Client: The target is a Uma2 family endonuclease from Myxococcota: MATARRLHYDYKEYLRALEASALKLEYCDGVIYAMAGGTLAHAQLAAAMIVALRIALPRPCLISTSELKIRIEETDLSAFPDVSVVCGEAKESPLDPNALVNPTLLVEVTSKSTEDYDRGDKLSHYKQIPSLCAVIFVSHRTKRITVVSRSDAGWSERDFRGGETVTLPVHDASFAVDGVYDGITLDVA

The starting minibinder is: SEEYPISVDGGLYLLEFAESDKEKFENAEISKEEFQSLTSQMAKVLRKIDNAGDSEDSKKLMAQYAVIQAKLQNRLGIGRIIMDKVD

Co-folded model of the target and the binder:
Amino acid sequence: MATARRLHYDYKEYLRALEASALKLEYCDGVIYAMAGGTLAHAQLAAAMIVALRIALPRPCLISTSELKIRIEETDLSAFPDVSVVCGEAKESPLDPNALVNPTLLVEVTSKSTEDYDRGDKLSHYKQIPSLCAVIFVSHRTKRITVVSRSDAGWSERDFRGGETVTLPVHDASFAVDGVYDGITLDVA
Amino acid sequence: SEEYPISVDGGLYLLEFAESDKEKFENAEISKEEFQSLTSQMAKVLRKIDNAGDSEDSKKLMAQYAVIQAKLQNRLGIGRIIMDKVD
Repeated sequence: MATARRLHYDYKEYLRALEASALKLEYCDGVIYAMAGGTLAHAQLAAAMIVALRIALPRPCLISTSELKIRIEETDLSAFPDVSVVCGEAKESPLDPNALVNPTLLVEVTSKSTEDYDRGDKLSHYKQIPSLCAVIFVSHRTKRITVVSRSDAGWSERDFRGGETVTLPVHDASFAVDGVYDGITLDVA
Repeated sequence: SEEYPISVDGGLYLLEFAESDKEKFENAEISKEEFQSLTSQMAKVLRKIDNAGDSEDSKKLMAQYAVIQAKLQNRLGIGRIIMDKVD
């Protein structure tokens, strides 16, 4: 066997591919990854999280859908989290004027296919964002919201389940788990 | 990472995915026919991309590749799969 070689794209090539694509594309270290669309429940949970955060956060915080690209210059990751929040002045990537580099909060609604990556490698990239106070994972399988938050002691993780109130490390924000899941039929398997 | 060899039209390719996805790959409910069809489609478009360079055709081919990639990922239940060409 000779040598295996991976297609390697520079960032400009990624941006051209993204422009031509009907799907959202993630980029990391020369590699492009397609993102499939989510289920009805995934979309409804993302929308519910936007509403919960809009109510819980003060007006200077602005909330974006998955249409907003986030870029981590240090690790060369560009992705489209389900919800992003910036509190204060939004800053764009020098390489990509359509990409936010300073989110305060990120939300990922999990899926069967992506959960391991989202909680593992992708989370490790998000932790490199200096402005980021927390990453919120919303479970597609059960009433469970996980907050991975930054403090002086490092990053910690806490689960919140049905009947509980999620507390965030920013602006005394809180919201009920049951409120996010209300009326939504979760994916069985 | 895990690598799974694919042979298409005399060319050799590797599907690459995370070790944590090995069980999902092995237990996927995809038919042999659909797996071969999707991987063959990926390999053919990848070959065209490799030959096209930086052109308008390359941009369109990359979009086509992404659609097939997403379909295979969904059918296997794996969030990230890439295909590498073996020279």

Consultant: All structures and binding outcomes here are computed predictions, not measurements.

Client: Does the binder's K85I variant hold the target more tightly than the starting design does?

Consultant: Yes, far more tightly, by prediction. Binder Lys85 puts a positive charge beside target Arg5. Isoleucine keeps the backbone hydrogen bond to Arg5 and rests against both it and target Leu7, probably replacing repulsion with nonpolar contact. This variant becomes the reference, the design that further swaps build on and are compared with.

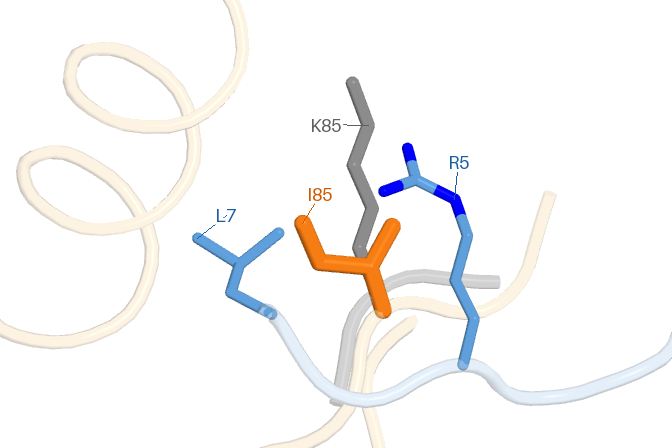
K85I beside target Arg5 and Leu7, with the old side chain gray, the new one orange and target residues blue. Dashes in these pictures mark polar contacts in a single prediction; the text counts only contacts that most of the models share.

Client: Might L14Y, D54N, I85W and V86Y together be expected to bind more poorly?

Consultant: Yes, much poorer binding is expected. Binder Trp85 adds contact with target Arg6, and Tyr86 with target Thr3, while Tyr14 and Asn54 find no steady partner. However, binder Ile49 loses target Tyr9, and binder Asp50 no longer lies against target Leu7. The bulkier strand may disturb the helix bearing those binder residues. The reference stays.

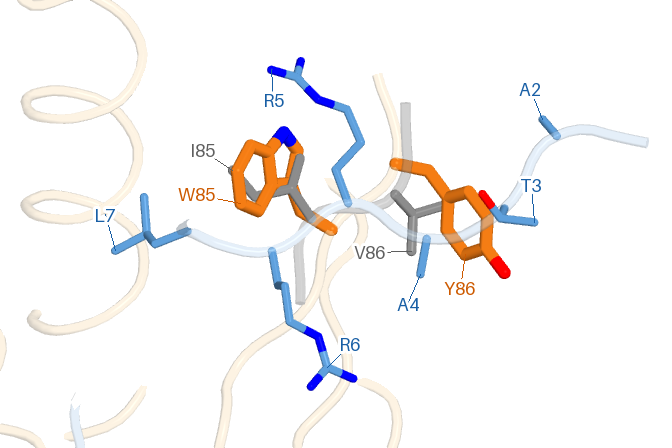
I85W and V86Y along the target stretch from Ala2 to Leu7.

Client: Is complex formation favoured or disfavoured by K24E, M62R, A63L and D84P?

Consultant: Disfavoured in the model, so none is kept. Binder Glu24 and Arg62 form salt bridges with target Lys112 and Glu13, respectively. But the binder shifts, Met62's nonpolar contact with target Tyr9 and Ala17 goes, and Leu63 meets target Arg16 and Ala17 instead of Ala20 and Ser21. Binder Pro84 also forfeits a salt bridge to target Arg6. The new charge pairs apparently cannot offset the altered fit.

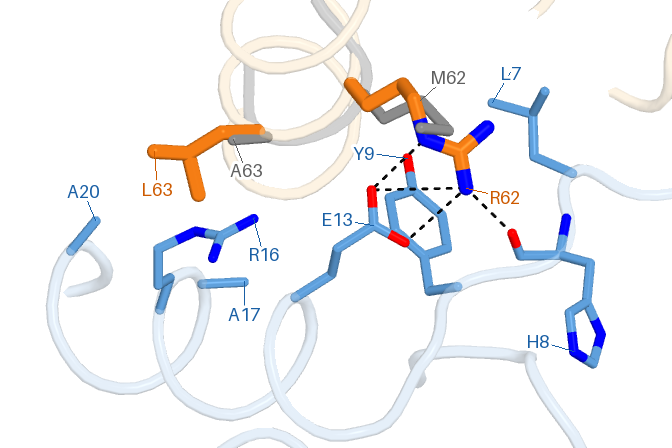
M62R and A63L near target Tyr9, Glu13, Arg16 and Ala17, with the old binder laid onto the new pose.

Client: What's the verdict on L46A, K59V, Q69F and V86I?

Consultant: Unfavourable, with far weaker predicted binding. Binder positions 46, 59 and 86 let go of target Leu7, Arg16 and Ala4, respectively, and the binder settles differently. Its Phe69 reaches target Leu23 and Ala34 through Ala36, but cannot make glutamine's hydrogen bond to the Ala34 backbone. Any of these losses could matter. The reference stands.

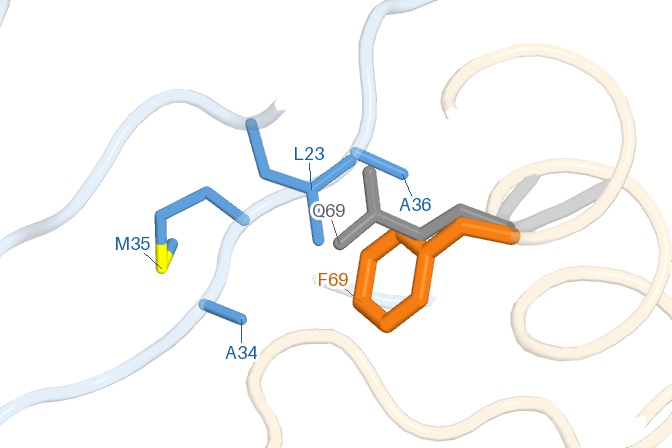
Q69F among target Leu23, Ala34, Met35 and Ala36, with the old binder overlaid on the new pose.

Client: Does the E16V variant bind more tightly than the reference?

Consultant: Yes, it is predicted to bind more tightly, and the swap is carried forward. The contacts don't explain this: binder Glu16 has a salt bridge with target Arg6, which valine only grazes. Position 16 lies in a strand, so valine's preference for that conformation may help.

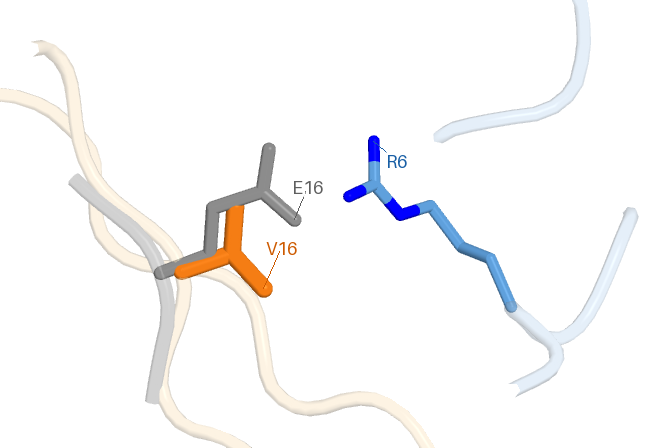
E16V beside target Arg6.

Client: Should we expect poorer binding from P5A, S58K, K59P and A70H?

Consultant: No; this variant should bind better, and it becomes the reference. On the binder's third helix, Lys58 gains a salt bridge with target Glu13, while Pro59 keeps target Arg16 but loses Ala20. Where binder Ala70 made only glancing contact, histidine nestles against target Leu23 and Ala36 and hydrogen-bonds to the Met35 backbone. Binder position 5 has no steady partner either way. This step cannot assign credit to one swap.

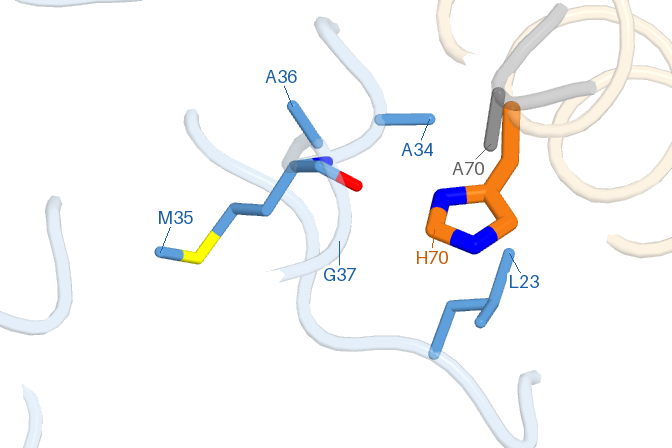
A70H with target Leu23 and Ala34 through Gly37.

Client: Do L46F, R47E, R80L and D84E favour or disfavour the complex?

Consultant: They strongly disfavour it in the prediction, and are dropped. Binder Arg80, in a loop, pairs with target Glu26, lies against Tyr33 and Tyr117, and hydrogen-bonds to the latter. Leucine does none of this, a plausible cause. Binder Gln69 also loses target Ala34. Binder Phe46 and Glu84 gain interactions with target Arg5, and Glu47 removes a like charge near it, evidently without compensating.

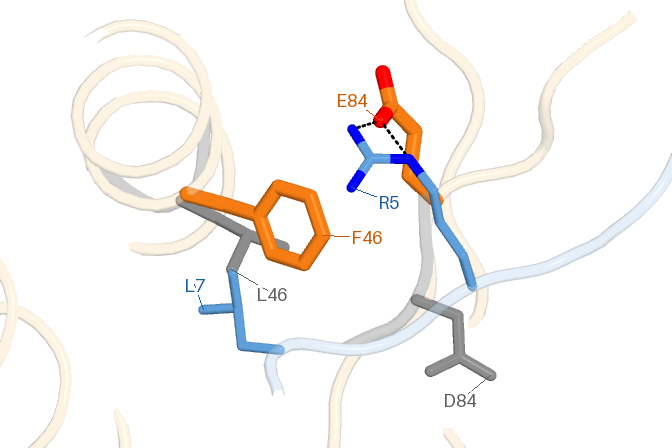
D84E and L46F near target Arg5 and Leu7, with the old binder laid onto the new pose.

Client: How do V16I, K24R, I49F and D50N fare?

Consultant: Unfavourably: computed binding is much weaker, so the reference holds. Neutral Asn50 gives up the binder's helix-borne salt bridge to target Arg5, and binder Arg24 lacks lysine's hydrogen bond to the target's Lys112 backbone. Binder Ile16 and Phe49 keep their predecessors' partners, but Lys58 loses its pairing with target Glu13. The lost polar links may together account for the drop.

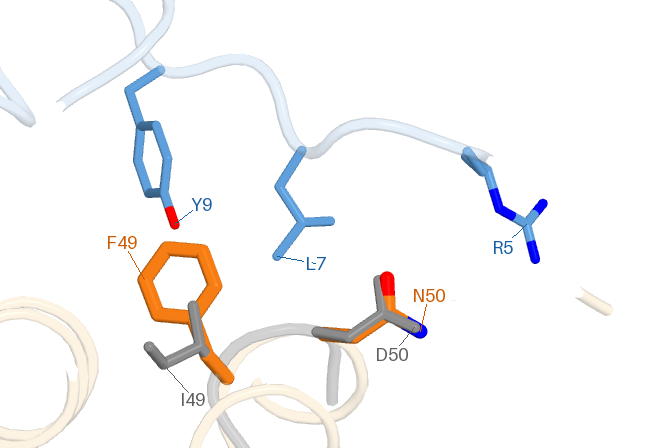
I49F and D50N with target Arg5, Leu7 and Tyr9.

Client: Does the variant with R47K, V67E, H70Q and M83L bind more tightly?

Consultant: No, predicted binding is essentially unchanged, and so the reference stays. Binder Gln70 loses target Ala36 but preserves the Leu23 contact and the bond to the Met35 backbone. The other swapped positions have little direct contact, which may explain the tolerance.

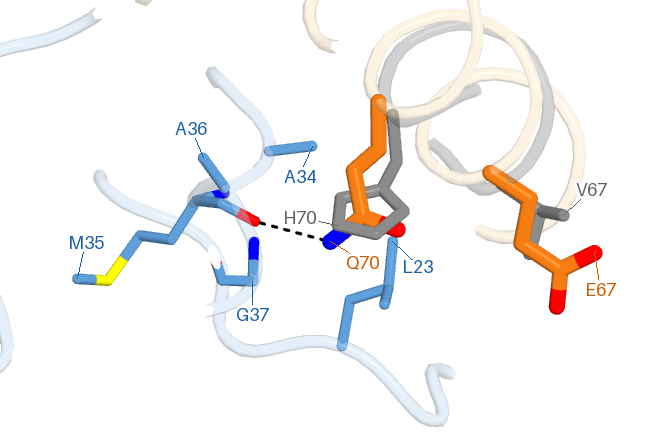
H70Q and V67E near target Leu23 and Ala34 through Gly37.

Client: Is D84E alone worse at binding than the reference?

Consultant: No, they're comparable in the model. Binder Glu84 retains aspartate's salt bridge to target Arg6 and contact with Arg5, and also reaches Ala4. Either acid seems to serve, so this swap alone is unlikely to explain the drop in the step that included R80L. Asp84 stays.

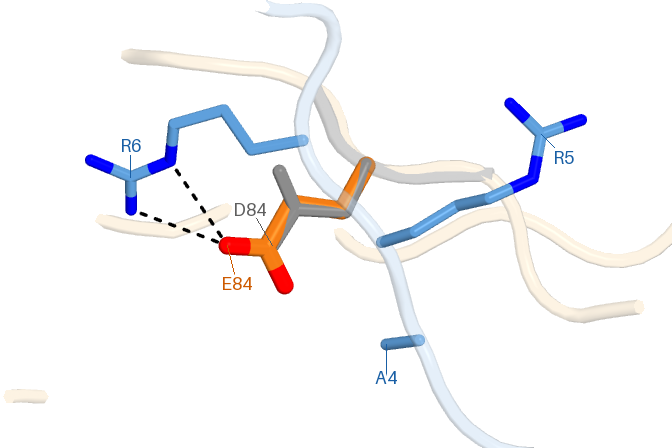
D84E with target Ala4, Arg5 and Arg6.

Client: Does K60Y tighten the binder's hold?

Consultant: No, it is predicted to bind just as tightly, and is not kept. Binder Lys60 only brushes target Ala20. Tyrosine leans on it more fully, but covering that small side chain apparently adds little.

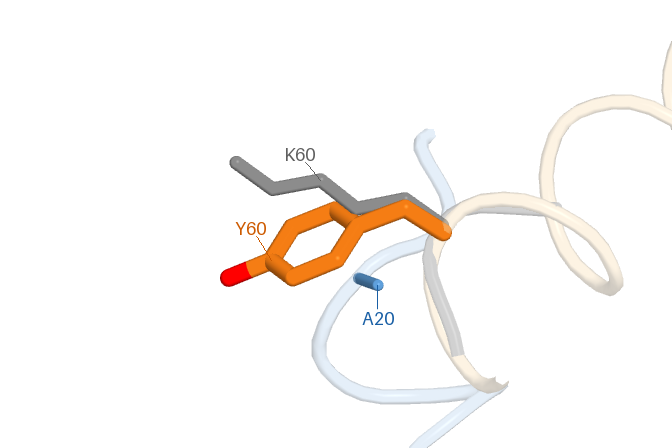
K60Y beside target Ala20.

Client: Might A63V, Q69F, R80W and I85V weaken binding?

Consultant: Yes, far poorer binding is expected, leaving the reference in place. Binder Trp80 still touches target Tyr33 and Tyr117, but lacks the Glu26 salt bridge and Tyr117 hydrogen bond. Binder Phe69 again loses the bond to the target's Ala34 backbone, while both valines preserve existing contacts. Aromatic contact seems a poor substitute for these polar links, though neither swap is isolated.

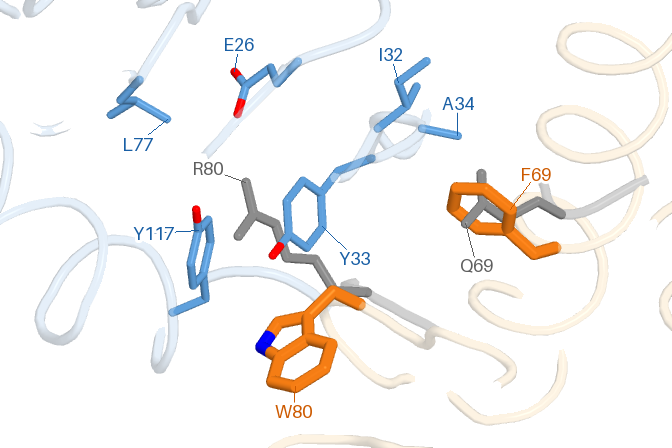
R80W and Q69F near target Glu26, Tyr33, Ala34 and Tyr117.

Client: Is complex formation favoured or disfavoured by D87T?

Consultant: Neither; modelled formation is about the same, and Asp87 stays. The binder's terminal residue keeps its backbone bond to target Thr3 and trades a salt bridge with target Arg5 for further hydrogen bonds to Thr3. Binder Val86 slips off target Ala4. Gains and losses may cancel.

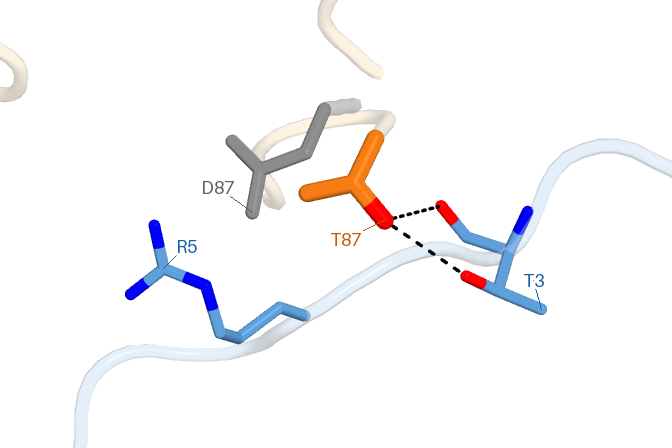
D87T with target Thr3 and Arg5.

Client: What's the verdict on H70Q by itself?

Consultant: Neutral. Predicted binding is about level, so histidine remains. Glutamine again keeps the contact with target Leu23 and the hydrogen bond to the Met35 backbone, suggesting that the ring's extra contact with target Ala36 is dispensable.

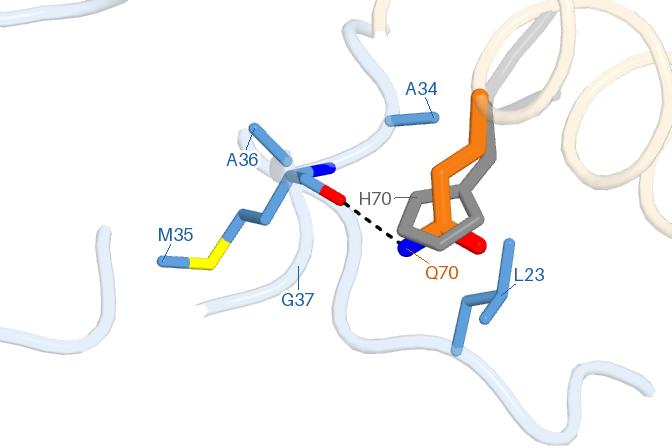
H70Q with target Leu23 and Ala34 through Gly37.

Client: Does D87E bind more tightly than the reference?

Consultant: No, computed binding is essentially unchanged, and the swap is left out. Binder Glu87 retains the backbone bond to target Thr3 and the salt bridge to Arg5. Aspartate, threonine and glutamate all keep that backbone bond, which may be why they fare alike.

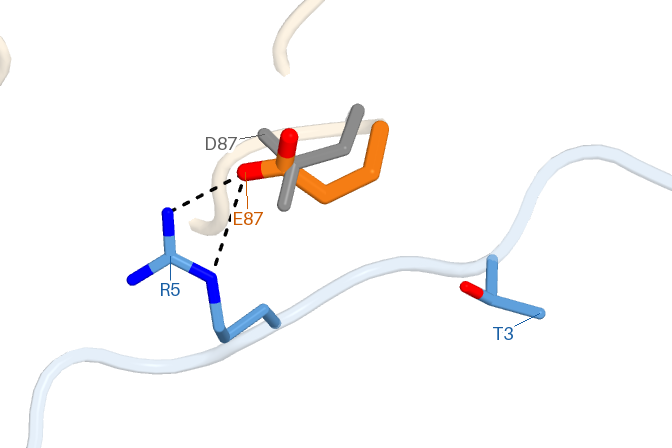
D87E with target Thr3 and Arg5.

Client: Which design comes out best overall?

Consultant: The one carrying K85I, E16V, P5A, S58K, K59P and A70H, predicted to bind far better than the start, with a confidently modelled interface: SEEYAISVDGGLYLLVFAESDKEKFENAEISKEEFQSLTSQMAKVLRKIDNAGDSEDKPKLMAQYAVIQHKLQNRLGIGRIIMDIVD

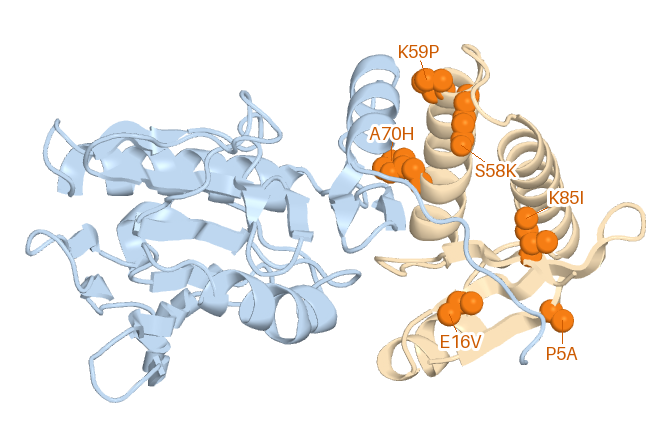
The whole final complex, with the target pale blue, the binder pale orange and side chains that differ from the start as orange spheres.

Client: What does this target want from a binder?

Consultant: The predictions favour a binder strand whose backbone pairs with the target's N-terminal segment, with isoleucine rather than lysine at 85, and valine rather than glutamate at 16 in another strand. Acids at binder 50 and 84 meet target Arg5 and Arg6, while binder Leu46 and Ile49 cover target Leu7.

Along the binder's third helix, they favour Lys58 opposite target Glu13, nonpolar Met62 and small Ala63 against the target's helix, and side chains at 69, 70 and 73 that hydrogen-bond to the backbone of target Ala34 and Met35. Binder Arg80 supplies both charge and hydrogen bonding at target Glu26 and Tyr117.

Binder positions 60 and 87 look tolerant. The predictions discourage hydrophobic replacements at 69 and 80, bulky aromatics at 85 and 86, and removing the acid at 50, though these cautions all rest on combined swaps.